# Designing a minibinder against an acyl-CoA thioester hydrolase

How can a small protein grip a surface that mixes exposed backbone, greasy side chains and charges of both signs? That is the problem posed by this site on a YbgC/YbaW family acyl-CoA thioester hydrolase from Dethiosulfovibrionaceae. Every structure and binding outcome here is a computer prediction, and none is measured.

Target sequence: MICRSCDVTFRVRYAETDQMGIAHHSNYFVWFEMGRSELCLLWGVPYEQWEKAGVILPLAEVSCRYRRPALYDEQLRLVTTLDSVSRVSVSFSYRLLGAEGELRAQGWTKHAFASPDGKLIKGGHEFLSPLIETMKRVLETPENA

Starting binder, 67 residues: HNLGRIVGVHVRVTAYDENGDVIETREKDFDAPQISATVFDAAKLLDPREVAPGDFTLRIRFFYSLN

Computed backbone of the complex, before any changes:
């Protein structure tokens, strides 16, 4: 029932661009968050449910390679993929595609598991532990079979 | 709130030529104030367009305080 990746299609908004209509590099990370949020929603565990269970996902690292600019009002497709998971962290990868399927950017994020008060979660969590095992199982299953 | 408190970030920008080869890398550590910071704000600390006007990679690593 848990998918490894999902697609989100969106248009670049005017407020996200500079005077030449080029999207500012910082907005890509907002798009990445949208992709993660959608993937968790498809898993049946939207971020709201994580928070109710006492889990938040502080960002430890993010990277993005900007290969070609994205322009105001372009339709882009963001593919967000579960990349890895451990008892203490989860990571996602991202591919941002233009209308012709060409790669505009590719990214990666890593998140720690924490309670809302800042305490790191290192196992034994009733909501998180079975979800981590499910994610591990998905990652061990070849997607191209 | 303590969890959203970032105490520092490391920002790295790598520029590439038309063949995909690295031509320059710049990186810097920043101390963050006692207010919440988002990835959106951290992405602005080292402007990649001043370093890499074309193809580039931006990497941001966050350091948090522990409760």
């Amino acid at each position: 029932m848990i998918c490894r990746s999902c697609d989100v299609t969106f248009r670049v908004r005017y407020a996200e661009t500079d005077q030449m209509g080029i999207a500012h590099h910082s907005n890509y990370f907002v798009w990445f968050e949208m992709g993660r949020s959608e993937l968790c929603l498809l898993w049946g565990v939207p971020y709201e449910q994580w928070e109710k269970a006492g889990v938040i996902l502080p960002l430890a690292e993010v990277s993005c390679r900007y290969r070609r600019p994205a322009l105001y009002d372009e339709q882009l497709r963001l593919v967000t993929t579960l990349d890895s998971v451990s008892r203490v962290s989860v990571s996602f990868s991202y591919r941002l595609l233009g209308a012709e399927g060409e790669l505009r950017a590719q990214g990666w994020t890593k998140h720690a598991f924490a309670s809302p008060d800042g305490k790191l979660i290192k196992g034994g969590h009733e909501f998180l532990s079975p979800l981590i095992e499910t994610m591990k199982r998905v990652l061990e299953t070849p997607e191209n079979a | 709130h303590n969890l959203g408190r970032i105490v520092g970030v490391h920002v790295r920008v790598t520029a590439y030529d038309e063949n995909g080869d690295v031509i320059e890398t710049r990186e810097k550590d920043f101390d963050a104030p006692q207010i919440s910071a988002t990835v959106f704000d951290a992405a602005k600390l080292l402007d990649p367009r001043e370093v890499a006007p074309g193809d580039f990679t931006l990497r941001i690593r966050f350091f948090y305080s522990l409760n």

The starting binder pairs its strand 3 with the target strand running from Ala60 to Tyr66, and lays its helix 1 against the target's His25, Ser26 and Phe29. Its N-terminal loop lies near the target loop around Gly118. Each design makes substitutions in the working design, the best binder so far, and is compared with it.

## The N-terminal loop and the strand pairing

What does Leu3Ser do in the binder's N-terminal loop?

Prediction: It is harmless. Leucine rests against the target's Pro58 and Gly118, whereas the small, polar serine finds no lasting partner. The leucine's contacts therefore seem dispensable. The working design is unchanged.

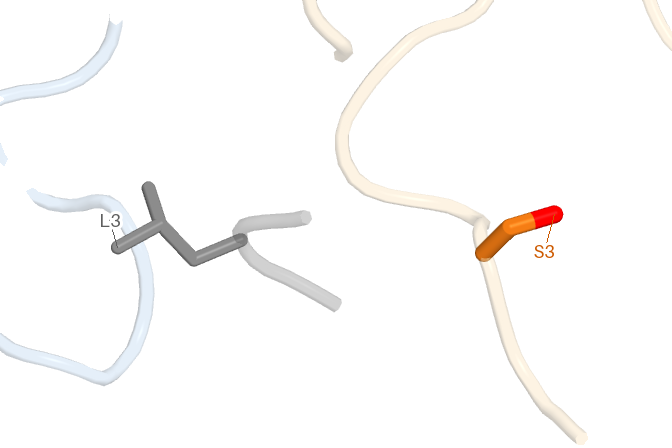
Leu3Ser, with the old side chain gray, the new one orange, and no target residue (blue in these close-ups) near enough to draw. Here and below, any dashes link polar atoms that lie close in one sampled model; the text goes by what most predictions agree on, which may be fewer bonds.

How does Ile60Val, in strand 3, affect the binder?

Prediction: The effect is neutral, and isoleucine stays. Both residues touch the target's Val62 and hydrogen bond to its backbone. Valine is smaller but also β-branched, which probably suits the strand. The binder's Val39 loses its hydrophobic contacts, while its Phe62 gains one with target Val62.

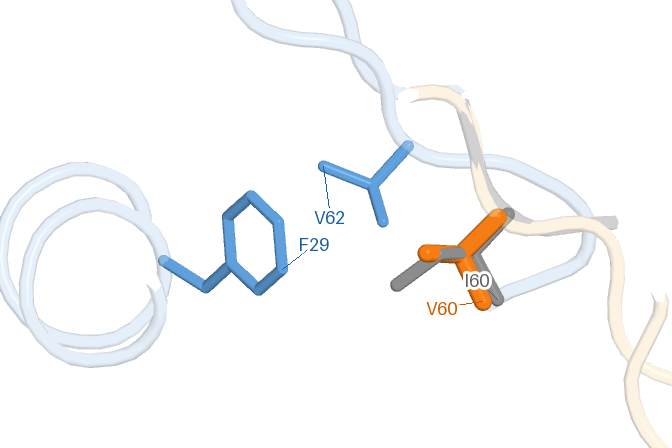
Ile60Val beside target Phe29 and Val62.

What happens when Asn2Arg puts a positive charge in the N-terminal loop?

Prediction: Little changes, and the substitution is not kept. Asparagine only grazes the target's Asp117. Arginine forms a salt bridge with it and lies along target Gly118 and Lys119, but a bridge on a presumably flexible terminus may be worth little.

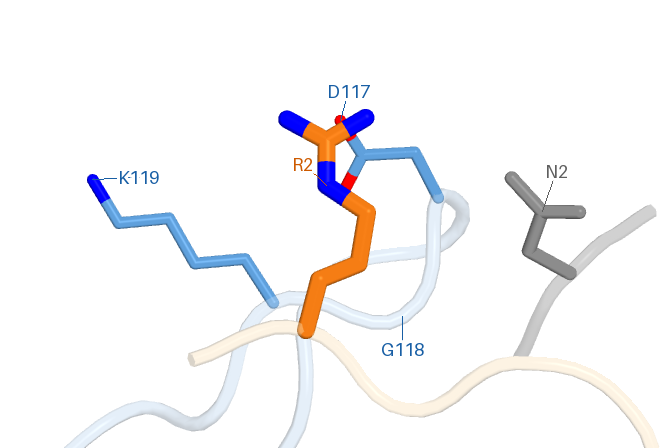
Asn2Arg with target Asp117, Gly118 and Lys119.

How do Leu3Met, Pro48Val, Leu58Phe and Arg61Thr fare together?

Prediction: The set is very harmful and is dropped. In strand 3, Phe58 keeps the leucine's contact with target Phe29 and adds target His25 and Tyr66, but Thr61 gives up the salt bridge to target Glu61. In the loops, Met3 loses its hold on the target and Val48 only brushes target His25. Crowding or the lost bridge could be responsible, though no substitution is isolated.

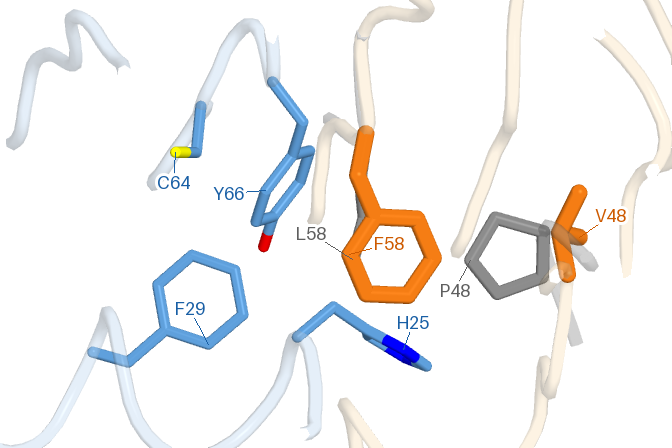
Leu58Phe and Pro48Val with target His25, Phe29, Cys64 and Tyr66.

What does Thr57Asp do in strand 3?

Prediction: It is harmless, with no gain to carry forward. Aspartate leans on the target's Arg65, as threonine does. Despite the opposite charges, no salt bridge appears, which may explain the lack of benefit.

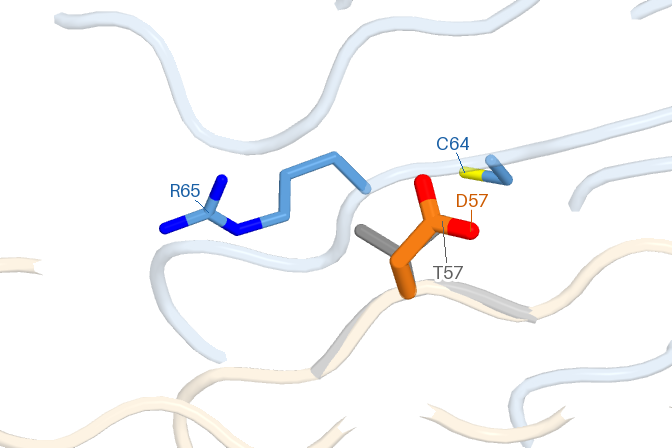
Thr57Asp next to target Cys64 and Arg65.

## Strand 3 and the binder's termini

What follows from adding a hydroxyl to the ring in strand 3 with Phe56Tyr?

Prediction: The substitution is helpful, and this becomes the working design. Tyrosine preserves the side-chain contact and backbone pairing with target Tyr66, and adds a hydrogen bond to target His25. The hydroxyl plausibly links the strand to the target's helix at little cost. Contacts also shift elsewhere: the binder's Leu46 gains a backbone hydrogen bond to the same histidine, while its Leu3 lets go of target Pro58 and Gly118.

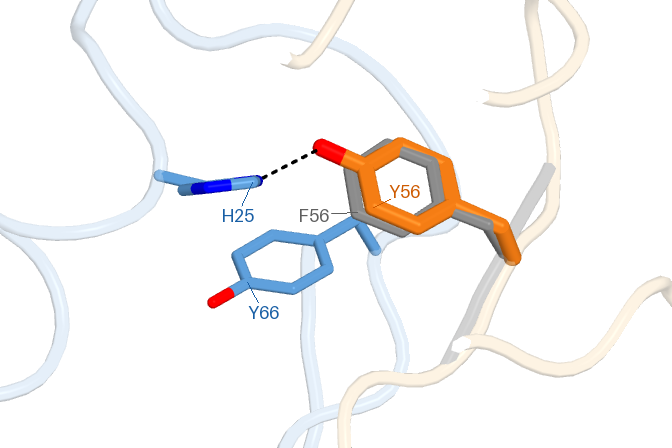
Phe56Tyr with target His25 and Tyr66.

What about a negative charge in the N-terminal loop, from Asn2Asp?

Prediction: It makes no real difference, so asparagine remains. A glancing contact with the target's Lys119 becomes a salt bridge. Either charge can thus find a partner from position 2, and neither brings a predicted benefit.

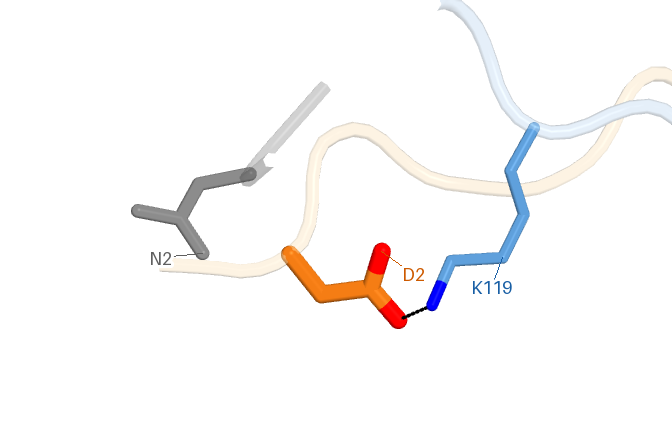
Asn2Asp beside target Lys119.

How does the binder respond to Phe62Arg in strand 3?

Prediction: This is strongly harmful, and phenylalanine stays. The ring lies against the target's Leu59 and Ala60. Arginine keeps the backbone pairing with target Ala60 and hydrogen bonds to the backbone of target Leu59, but loses the nonpolar contacts. One polar bond probably cannot repay placing a charge on this greasy patch.

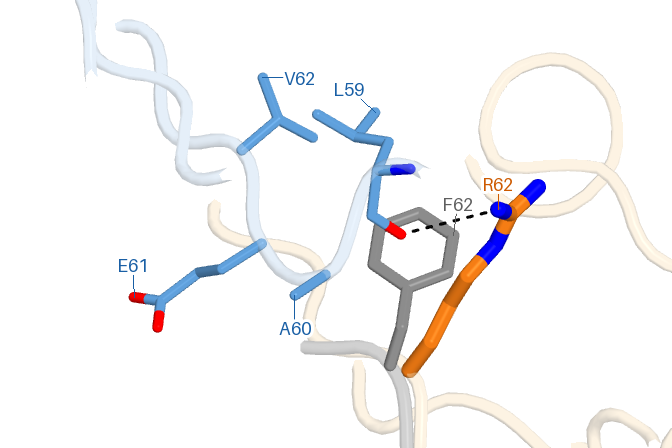
Phe62Arg with target Leu59, Ala60, Glu61 and Val62.

## Helix 1 and the loops

What is the joint effect of Arg5Asn, Ile6Leu, Glu18Gln and Ala43Val?

Prediction: Together they are harmful, and none is kept. Asn5 trades the salt bridge with target Asp117 for a backbone hydrogen bond to target Pro116. Leu6 still touches target Gly118 but loses the backbone bond to it, and loop residue 18 remains at the fringe of target Arg65. In helix 1, Val43 retains the alanine's contacts with target Ser26 and Phe29 and also presses on target His25. A looser loop or a crowded helix could account for the loss.

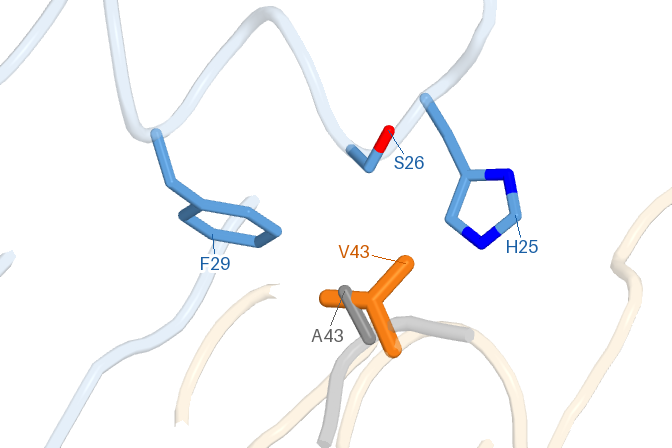
Ala43Val against target His25, Ser26 and Phe29.

Does Leu66Met, at the far end of strand 3, matter?

Prediction: The swap is harmless and goes no further. Leucine touches the target's Leu120, while methionine merely skims target Gly118 and Lys119. The leucine contact appears to contribute little.

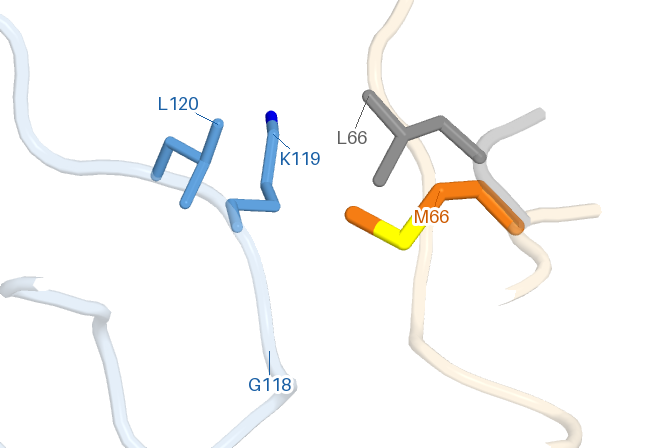
Leu66Met near target Gly118, Lys119 and Leu120.

What does Asp55Gln do in the loop leading into strand 3?

Prediction: It has no appreciable effect, and aspartate is retained. The salt bridge to the target's Arg65 becomes a hydrogen bond, and contact with target Arg67 persists. A neutral polar partner seems to serve as well as a charged one.

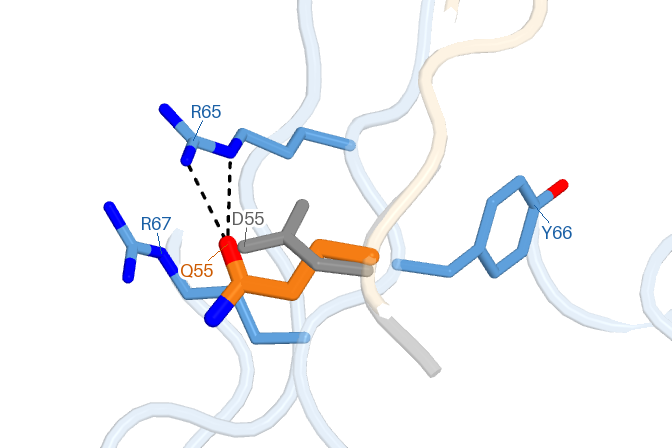
Asp55Gln with target Arg65, Tyr66 and Arg67.

How do His1Ser, Ile35Leu, Phe40Leu and Gly54Asp perform as a group?

Prediction: The group is helpful, and all four enter the working design. Terminal residue 1 has no stable target contact before or after. In helix 1, Leu35 draws back from target Pro58 and Leu59, and Leu40 keeps target Val30 while releasing target Ser26. Gly54 only brushes target Tyr66, and Asp54 extends that light contact to target Arg67, Arg68 and Pro69.

A slimmer residue 40 may let the helix settle, and an acidic residue 54 may suit the nearby arginines, though it forms no salt bridge. The binder's Tyr56 also gains further contact with target His25. No single substitution can take the credit.

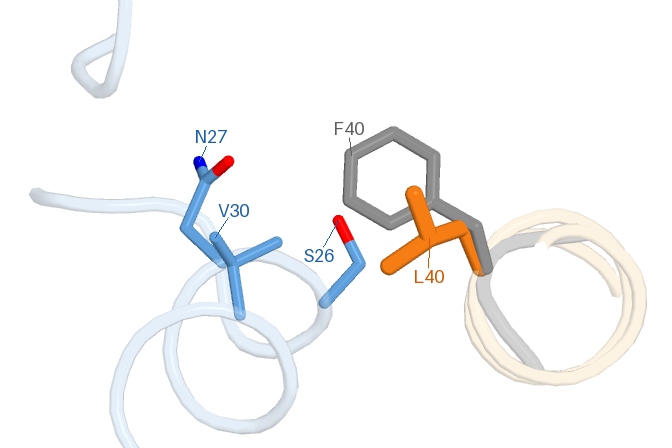
Phe40Leu beside target Ser26, Asn27 and Val30.

## The approach to strand 3 and the helical face

What comes of combining Ala43Arg, Asp54Trp, Leu58Val and Arg59Tyr?

Prediction: The combination is harmful and is set aside. The binder shifts on the target. Arg43 loses the alanine's backbone hydrogen bond to target His25 and its fit against target Ser26 and Phe29. Val58 still pairs with target Cys64 but no longer reaches target His25, and Tyr59 replaces the salt bridge to target Glu61 with a hydrogen bond. Trp54 spreads over target Ile22 and Arg67 through Pro69, apparently without making up the difference. Arginine may be too large for position 43, but it is not tested alone.

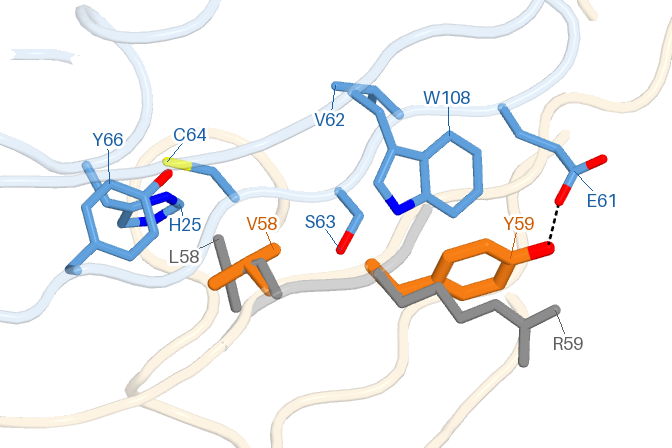
Leu58Val and Arg59Tyr with target residues including His25, Glu61, Cys64, Tyr66 and Trp108.

What happens with Asp55Trp, just before strand 3?

Prediction: Tryptophan is harmful here, so aspartate stays. The ring covers target Arg65, Tyr66 and Arg67, but the salt bridge to Arg65 disappears, and the binder's Tyr56 loses its hold on target His25. Since glutamine is tolerated, lost charge alone is an unlikely cause. Bulk, or the lack of any polar bond to the arginine, fits better.

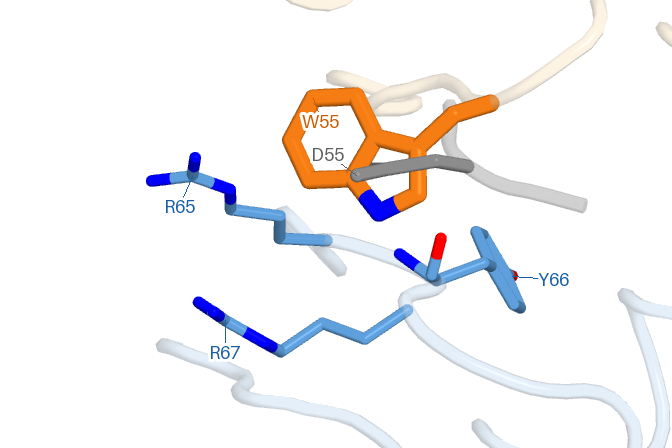
Asp55Trp with target Arg65, Tyr66 and Arg67.

How does the set Asp47Glu, Arg49Ile, Leu58Met and Phe62Leu compare?

Prediction: It is harmful, leaving the working design as it is. In the loop after helix 1, Glu47 exchanges a faint contact with target His25 for one with target His24, and Ile49 forfeits the salt bridge to target Asp18. Met58 loses touch with target Tyr66, while Leu62 still covers target Leu59 and Ala60. The binder's Tyr56 again parts from target His25. These losses may add up, but their shares cannot be separated.

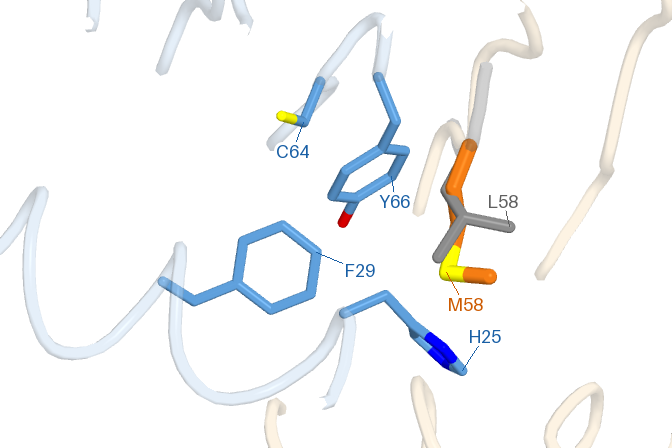
Leu58Met among target His25, Phe29, Cys64 and Tyr66.

What does Thr38Leu do in helix 1?

Prediction: It is severely harmful and is not adopted. Neither side chain makes lasting contact with the target, so direct contacts do not explain the result. The effect may be indirect, since the binder's Arg5 and Ile6 lose their contacts with target Asp117 and Gly118 as the N-terminal loop rearranges.

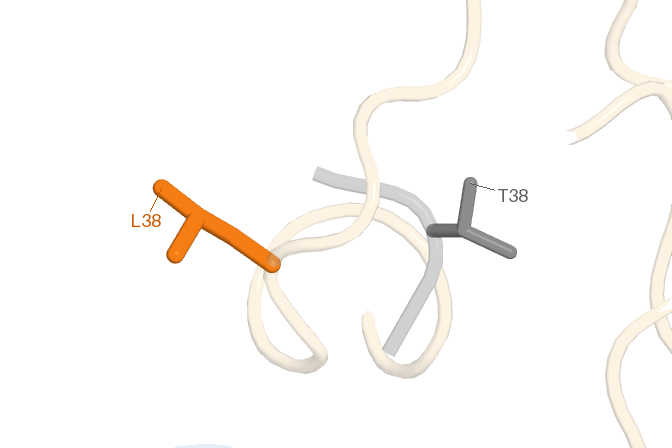
Thr38Leu, with no target residue close enough to be shown.

## The whole interface

The best design overall carries Phe56Tyr together with His1Ser, Ile35Leu, Phe40Leu and Gly54Asp. It is predicted to be a large improvement on the starting binder, and its interface is modelled with confidence.

Final binder: SNLGRIVGVHVRVTAYDENGDVIETREKDFDAPQLSATVLDAAKLLDPREVAPDDYTLRIRFFYSLN

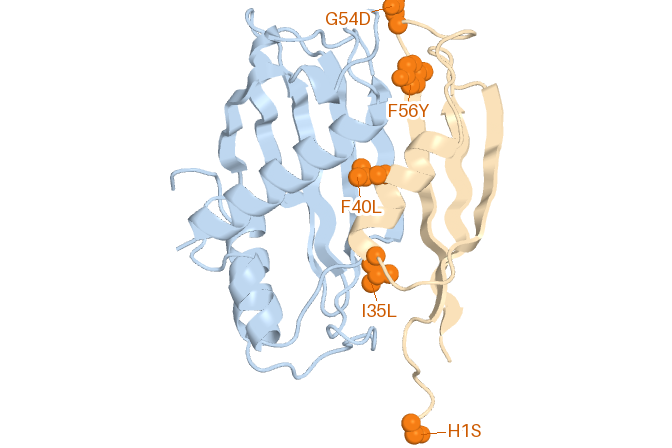
The final complex, with the target pale blue, the binder pale orange and the side chains that differ from the start as orange spheres.

The predictions favor a binder strand whose residues 56, 58, 60 and 62 pair with the backbone of target Tyr66, Cys64, Val62 and Ala60. Position 56 does best with tyrosine, which also reaches target His25. Position 60 accepts isoleucine or valine, and position 62 favors a hydrophobic side chain over a charge. Leucine is the safest choice at 58, although its alternatives appear only in groups.

On helix 1, the favored design sets Val39, Leu40 and a small Ala43 against the target's Ser26, Phe29 and Val30. Around this core, binder Arg5, Arg49 and Arg59 meet target Asp117, Asp18 and Glu61, though none is tested alone. Position 55 favors a modestly sized polar partner for target Arg65.

Extra charge at binder positions 2 and 57 brings no predicted gain. The predictions argue most clearly against arginine at 62, tryptophan at 55, and leucine in place of Thr38, even though that residue has no steady contact with the target.